# Binder variants against an ArsR family transcriptional regulator

The target was an ArsR family transcriptional regulator from Negativicutes.

Target sequence: MKDLAQIFKALGDETRLEIVKMLRGRQLCVCEIMDAFKLSQPAISHHLKILRQAGVIDDAKEGKWVFYSLNPEAFRLIEAFLTQIRRLDEGEARRRPCSPYQIQQEEEEE

Starting minibinder: SKERERRYKRDIEEELADADDPKEAVFELRQLFSYLLRKGLATKRQVRSYAAFAIRLMKAKGYDTSDVNDMLEELAQ

A model of the two together, with the target as the first chain:
Amino acid sequence: MKDLAQIFKALGDETRLEIVKMLRGRQLCVCEIMDAFKLSQPAISHHLKILRQAGVIDDAKEGKWVFYSLNPEAFRLIEAFLTQIRRLDEGEARRRPCSPYQIQQEEEEE
Amino acid sequence: SKERERRYKRDIEEELADADDPKEAVFELRQLFSYLLRKGLATKRQVRSYAAFAIRLMKAKGYDTSDVNDMLEELAQ
């Protein structure tokens, strides 16, 4: 399983976010990604490696070419995390007066 | 040109420096070489020359290089 923190680290870059946006609903080869940026191929390859290793994108060899697509599992993990964070108010109505550093630990029921 | 050749050799050096193992190295070389061929930036003969350079660098790192030739044959199709 890919670590959620690794997913966020991989997405924490302007170029990598643009690559992810390009892959929305698409499968692109490295040539098509390269055409969109004014970066060297090693720079693009490095960004793609970070995204691949974090599980944000998948690669597939079709014939002699490599194609990239988004990995929906990474985005499911992000969505689940953000949904949990948005529900903090649902579990916080009765805060303990003497626990100022306690983070919500018991809202797992949904 | 000689300027373009120097640029692509530097690109190979950077790809191999970024690779964690020989399989990753071959994967990154495939992407570089396929780009050069698809964009018409290198002929198949030139790519074989770049691969020979890459093989020398991989051997210096102690990497197995046998998959490079398989990759070149696939790209030649």
């Amino acid at each position: 399983m890919k670590d959620l923190a690794q997913i966020f680290k991989a997405l924490g870059d302007e170029t990598r976010l643009e690559i992810v946006k390009m892959l929305r609903g698409r499968q692109l080869c490295v040539c098509e990604i390269m055409d969109a940026f004014k970066l060297s191929q090693p720079a693009i390859s490095h960004h793609l490696k970070i995204l691949r290793q974090a599980g944000v994108i998948d690669d597939a060899k079709e014939g002699k070419w490599v194609f990239y697509s988004l990995n929906p599992e990474a985005f499911r993990l992000i969505e689940a995390f953000l949904t949990q964070i948005r529900r903090l108010d649902e579990g916080e109505a009765r805060r303990r007066p003497c626990s100022p550093y306690q983070i919500q630990q018991e809202e797992e029921e949904e | 040109s000689k300027e373009r050749e120097r640029r692509y050799k530097r690109d190979i050096e950077e790809e191999l420096a970024d690779a964690d193992d020989p399989k990753e190295a071959v994967f990154e070389l495939r992407q570089l070489f396929s780009y050069l061929l698809r964009k018409g930036l290198a002929t198949k003969r030139q790519v074989r020359s770049y691969a020979a350079f890459a093989i020398r660098l991989m051997k210096a790192k102690g990497y197995d290089t046998s998959d490079v030739n398989d990759m070149l044959e696939e790209l030649a199709q």

All structures and outcomes here were computed rather than measured, with each effect resting on how a structure prediction model scored the interface.

## R38H and L72V

Swapping R38H and L72V into the starting binder made the modelled interaction stronger. In helix 2, R38 had rested against target C31 and W65, whereas the shorter histidine reached only C31. Position 72 had no consistent target contact with either residue. These contacts did not explain the gain, and neither swap was tested alone. Both were carried forward as the working design.

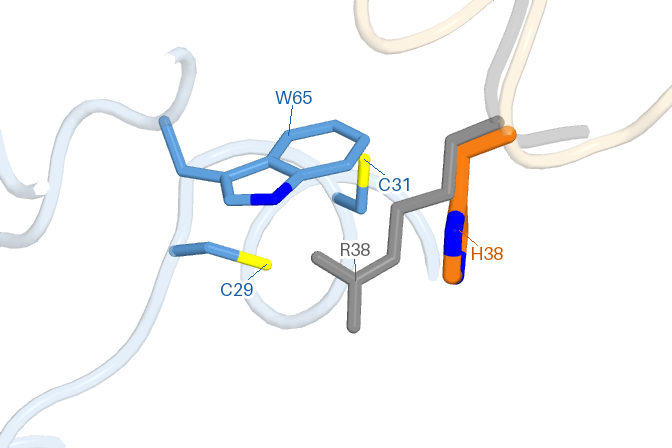
R38H beside target C29, C31 and W65, with the old side chain gray, the new one orange and target residues blue. Only one of the repeated predictions is pictured each time, with dashes for its possible hydrogen bonds; some don't hold up in repeat predictions, and the text doesn't count them.

## K39E

K39E was predicted to impair binding severely and was not kept. The binder's lysine had formed a salt bridge with target D35, and with glutamate there the binder could not be placed reliably. Exchanging an attractive charge pair for two neighboring acids was a likely cause.

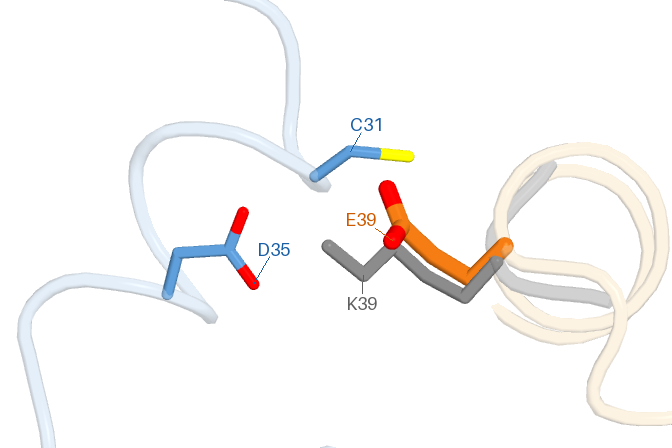
K39E laid onto the earlier pose, near target C31 and D35.

## Q31I

The Q31I design was inferior to the working design by the score. Binder Q31 had nestled against target V30, V66 and Y68, with a hydrogen bond to Y68 and a backbone hydrogen bond to Q41. The variant's position was uncertain. Isoleucine suits nonpolar neighbors, but its side chain cannot form hydrogen bonds, which may have mattered here.

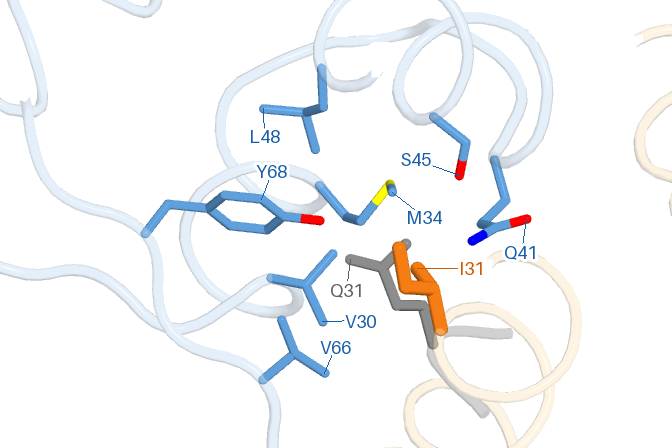
Q31I among target residues including V30, Q41, V66 and Y68.

## E24A

With E24A, the modelled interaction became much weaker. This helix 2 glutamate had both lain against target K49 and paired with its charge. Alanine is too short and too neutral for that role, which probably explained why no dependable binding arrangement emerged.

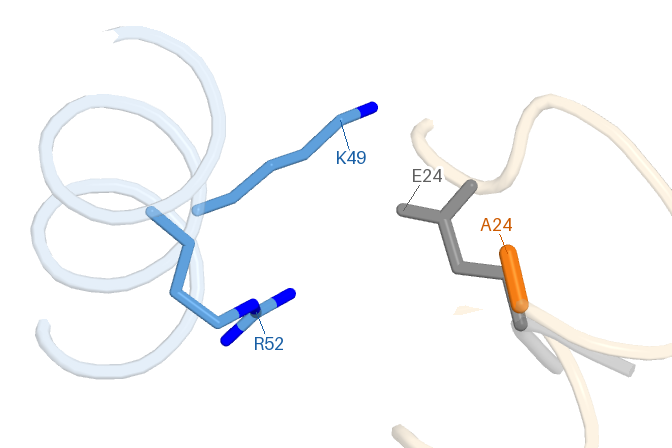
E24A near target K49 and R52.

## E15M and R30A

Together, E15M and R30A were predicted to diminish binding. Methionine preserved E15's contact with target P42 but not its hydrogen bond to S45. Alanine removed R30's positive charge from beside target K61, yet also gave up a hydrogen bond to the K64 backbone. Binder Q31 lost its backbone bond to target Q41 too. These losses may have outweighed two hydrogen bonds gained elsewhere.

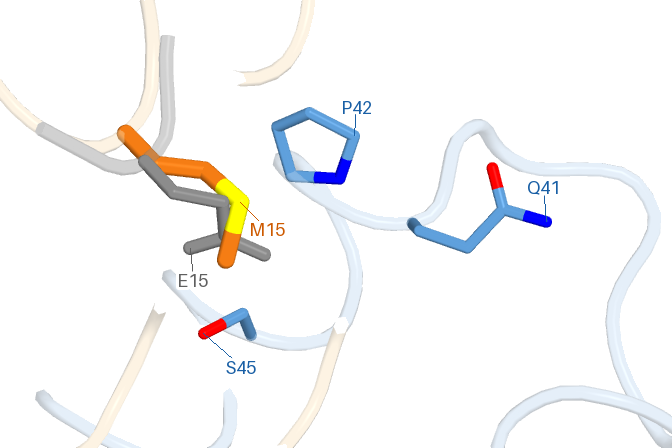
E15M beside target Q41, P42 and S45.

## E14V and D18H

The design carrying E14V and D18H scored as far inferior. In helix 1, E14 had leaned on target P42, while D18 had hydrogen-bonded to H46 and held K49 through a salt bridge and a backbone hydrogen bond. The variant had no trustworthy placement. Removing two acids near a basic target patch was a plausible cause, though their shares could not be separated.

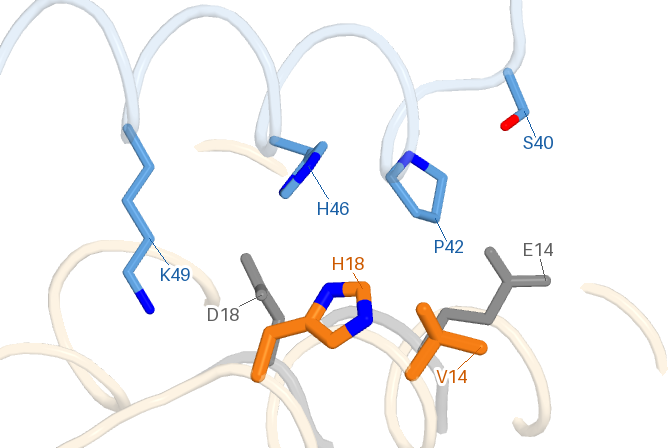
D18H and E14V with target S40, P42, H46 and K49.

## K39S

K39S greatly weakened the modelled interaction. Serine could not reproduce the salt bridge to target D35, and the binder's position became doubtful. Because serine adds no negative charge, the result suggested that losing the lysine was costly even without repulsion.

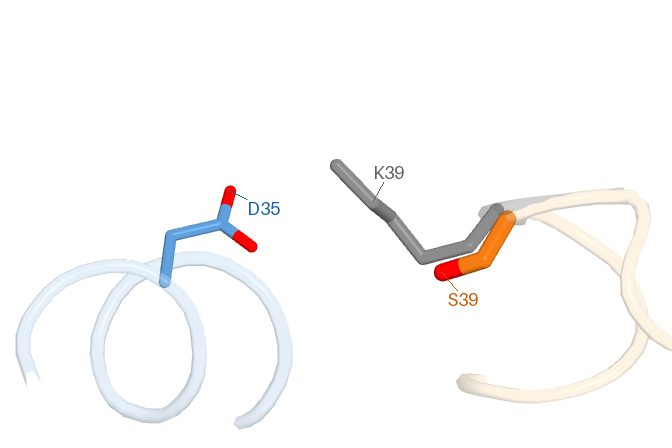
K39S near target D35.

## S34F

S34F was predicted to boost binding substantially and joined the working design. The small serine in helix 2 had touched only target W65, whereas phenylalanine lay against C31, K64 and W65. Its ring probably filled spare room beside the tryptophan and buried more nonpolar surface. Among shifts elsewhere, binder D20 gained a hydrogen bond to target Q53, and binder E24 lost its salt bridge to K49.

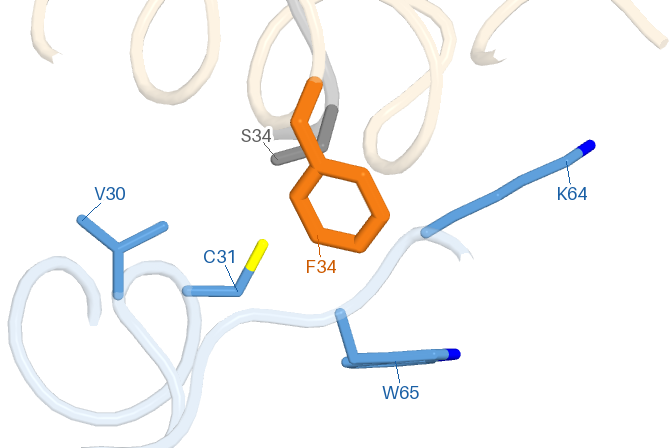
S34F among target V30, C31, K64 and W65.

## D20P

Against the updated working design, D20P was far inferior by the score. The binder's loop aspartate had made a salt bridge with target K49 and a hydrogen bond with Q53. Proline offers neither and also restricts the backbone, so either effect could have accounted for the poorly defined complex.

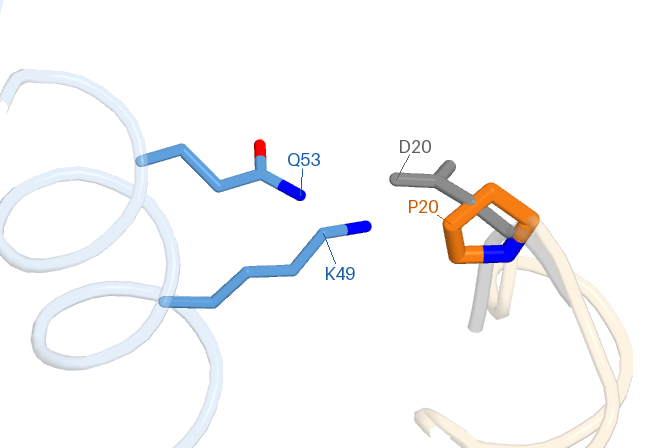
D20P laid onto the earlier pose, beside target K49 and Q53.

## K39A

The modelled interaction got weaker with K39A. The salt bridge to target D35 disappeared, and alanine made no lasting contact in its place, again pointing to a role for the lysine. The contacts did not show why alanine cost less than serine.

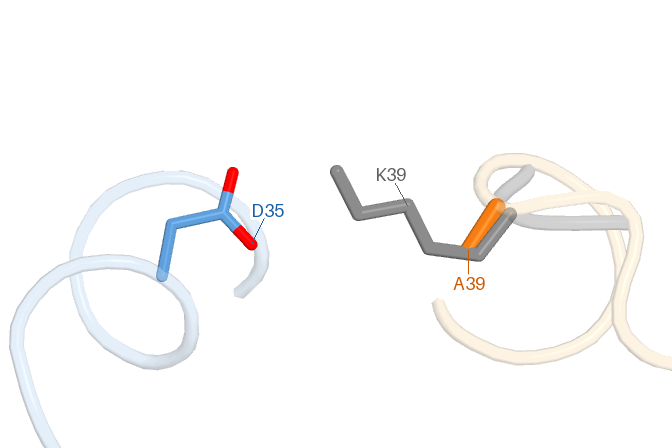
K39A near target D35.

## E24Y and R30L

Combining E24Y with R30L was predicted to diminish binding sharply. In the working design, E24 had paired with target R52, while R30 had lain along target K61 and hydrogen-bonded to the backbones of G63 and K64. The variant could not be positioned with confidence. As with R30A, any relief from adjacent positive charges apparently failed to offset the losses, but a second swap obscured both cases.

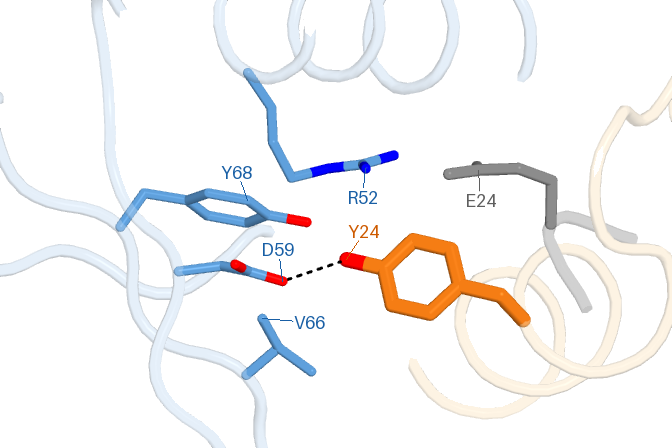
E24Y near target R52, D59, V66 and Y68.

## D18W and L75V

D18W with L75V left the modelled interaction much weaker. Tryptophan spread over target P42, A43 and H46 and kept the backbone bond to K49, but lost the H46 hydrogen bond and K49 salt bridge. In helix 4, valine only grazed target K64, where leucine had made a backbone hydrogen bond. Broader packing seemed a poor substitute for these polar links.

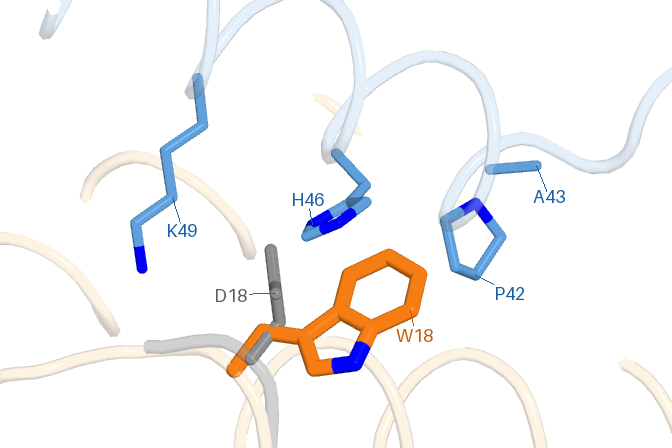
D18W beside target P42, A43, H46 and K49.

## Q77M

Q77M left the score essentially unchanged and was not adopted. The binder's last residue went from a backbone hydrogen bond with target K64 to a glancing touch. Chain ends are often mobile, so that bond may have contributed little.

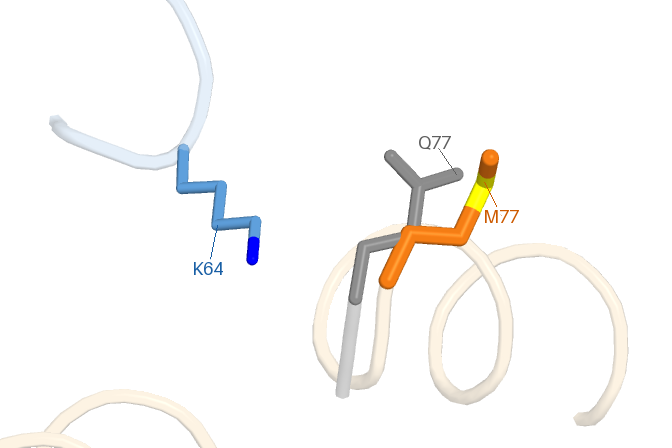
Q77M next to target K64.

## Y35R

Y35R was superior by the score and entered the working design. Arginine in helix 2 met the same target residues as tyrosine: C31, M34 and Q41. Elsewhere, binder E24 regained its salt bridge to target K49, and binder L75 settled against target K64. The added positive charge may have suited nearby target D35, although no salt bridge between them appeared.

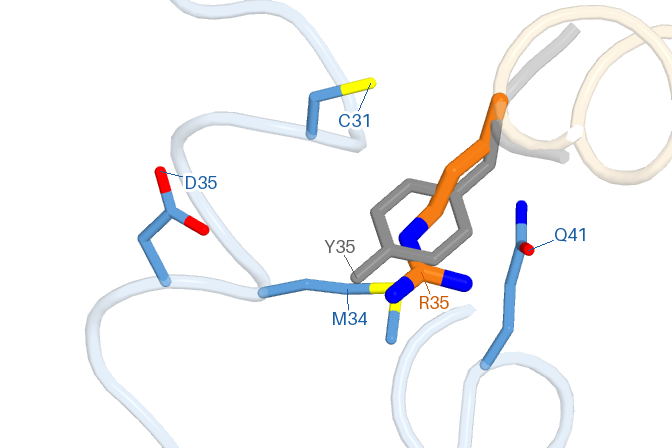
Y35R among target C31, M34, D35 and Q41.

## F27P

F27P was predicted to impair binding heavily. The binder's phenylalanine had covered target R52, D59 and V66, and the variant found no convincing placement. Proline both removed that broad surface and probably distorted helix 2, since it cannot donate a backbone hydrogen bond.

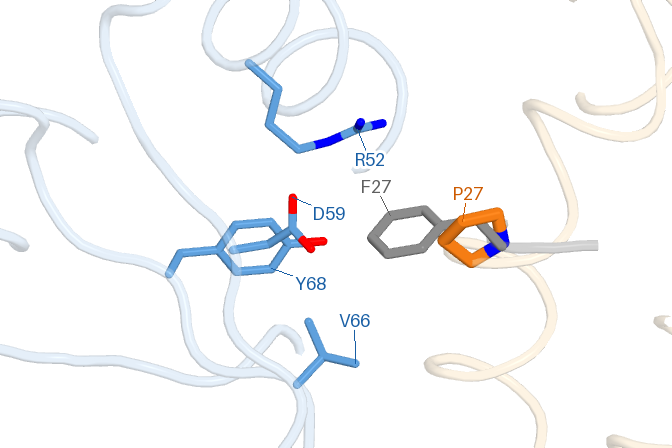
F27P laid onto the earlier pose, with target R52, D59, V66 and Y68.

## D20L and E24V

A much weaker modelled interaction followed the swaps D20L and E24V. Both binder acids had formed salt bridges with target K49, and D20 had also bonded to Q53. Neither nonpolar replacement maintained a target contact, and binder F34 and L75 lost some packing. The region around K49 appeared to need charged partners.

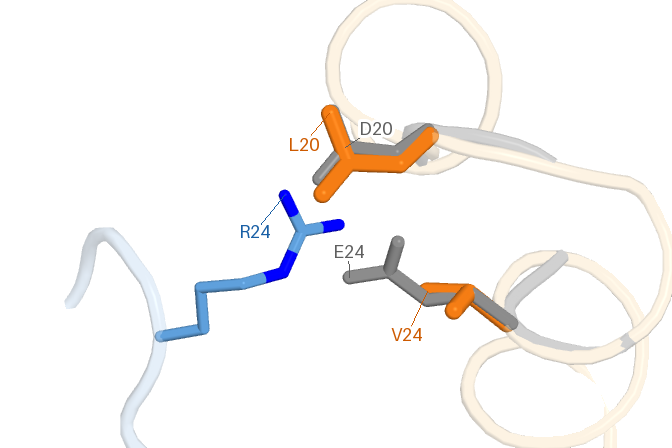
E24V and D20L with target R24, the old binder laid onto the new pose.

## L32F and D67K

The design with L32F and D67K scored about level with the working design, which was retained. Phenylalanine sat against target Q41 as leucine had, and binder position 67 stayed out of regular contact. Elsewhere, binder H38 gained contact with target C31, while binder E28 lost a hydrogen bond to target S45.

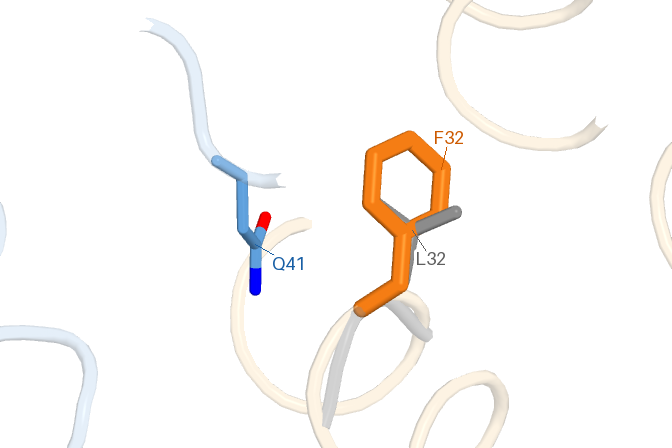
L32F beside target Q41.

## A19Q

A19Q was predicted to diminish binding. The loop alanine had made no persistent target contact, and glutamine merely brushed target K49. However, binder D20 lost its salt bridge to K49, and binder D18 and E24 lost packing against target H46 and K49, respectively. The larger side chain probably unsettled its neighbors.

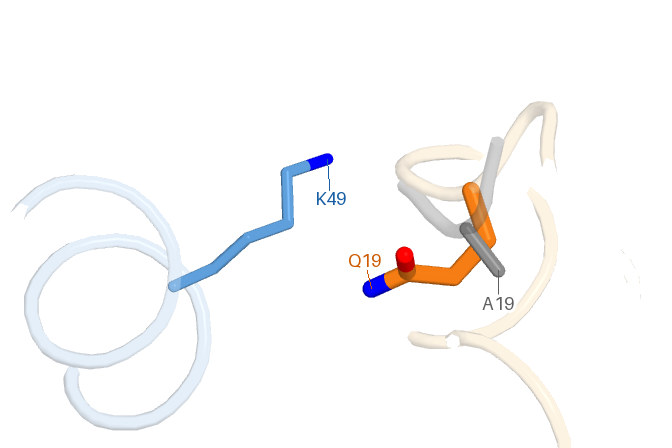
A19Q near target K49.

## E15R and L32F

Pairing E15R with L32F gave a design far inferior by the score. Arginine kept the hydrogen bond to target S45 but left P42, and phenylalanine no longer reliably met Q41. Binder E24 lost its hold on target K49, and binder Q31 its backbone bond to Q41. Since L32F had been tolerated alongside D67K, the charge reversal was the likelier cause, though it was not tested alone.

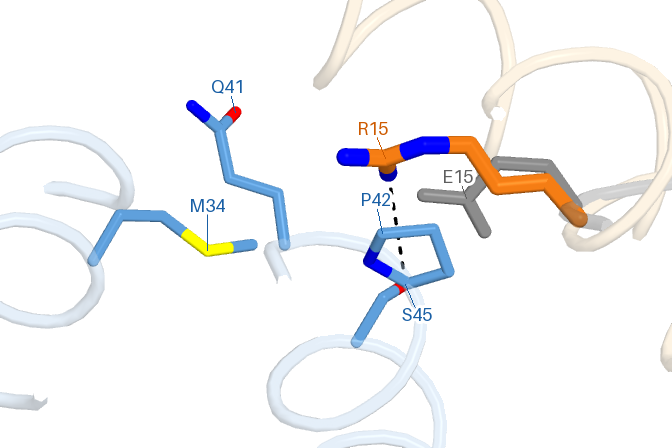
E15R among target M34, Q41, P42 and S45.

## The final design and what the predictions favored

The best design carried S34F, Y35R, R38H and L72V. It was far superior to the start by the score, and its interface was predicted with confidence.

Final sequence: SKERERRYKRDIEEELADADDPKEAVFELRQLFFRLLHKGLATKRQVRSYAAFAIRLMKAKGYDTSDVNDMVEELAQ

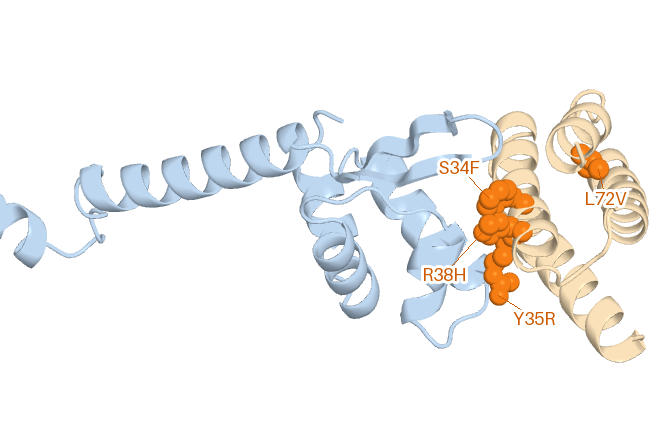
The final complex, with the target pale blue, the binder pale orange and side chains that differ from the start as orange spheres.

The predictions favored an interface centered on binder helix 2. An aromatic ring at 34, against target C31, K64 and W65, gave the largest gain, and arginine was preferred to tyrosine at 35. Also favored were F27 over target R52, D59 and V66, a polar glutamine at 31, and lysine at 39. That lysine outperformed every replacement tried while it paired with target D35, although in the final model it rested on C31 instead.

Facing target S45, H46, K49 and R52, the predictions favored acids at binder positions 15, 18, 20 and 24, with a small residue at 19. The evidence for 15 and 18 came only from paired swaps, as did that for keeping R30 against the target backbone. Binder E28 and E74 supplied further salt bridges but were never varied.

The changes to avoid, by these predictions, were trading those acids for nonpolar or positive residues, enlarging position 19, and placing proline at 20 or 27. Binder positions 67, 72 and 77 appeared more tolerant.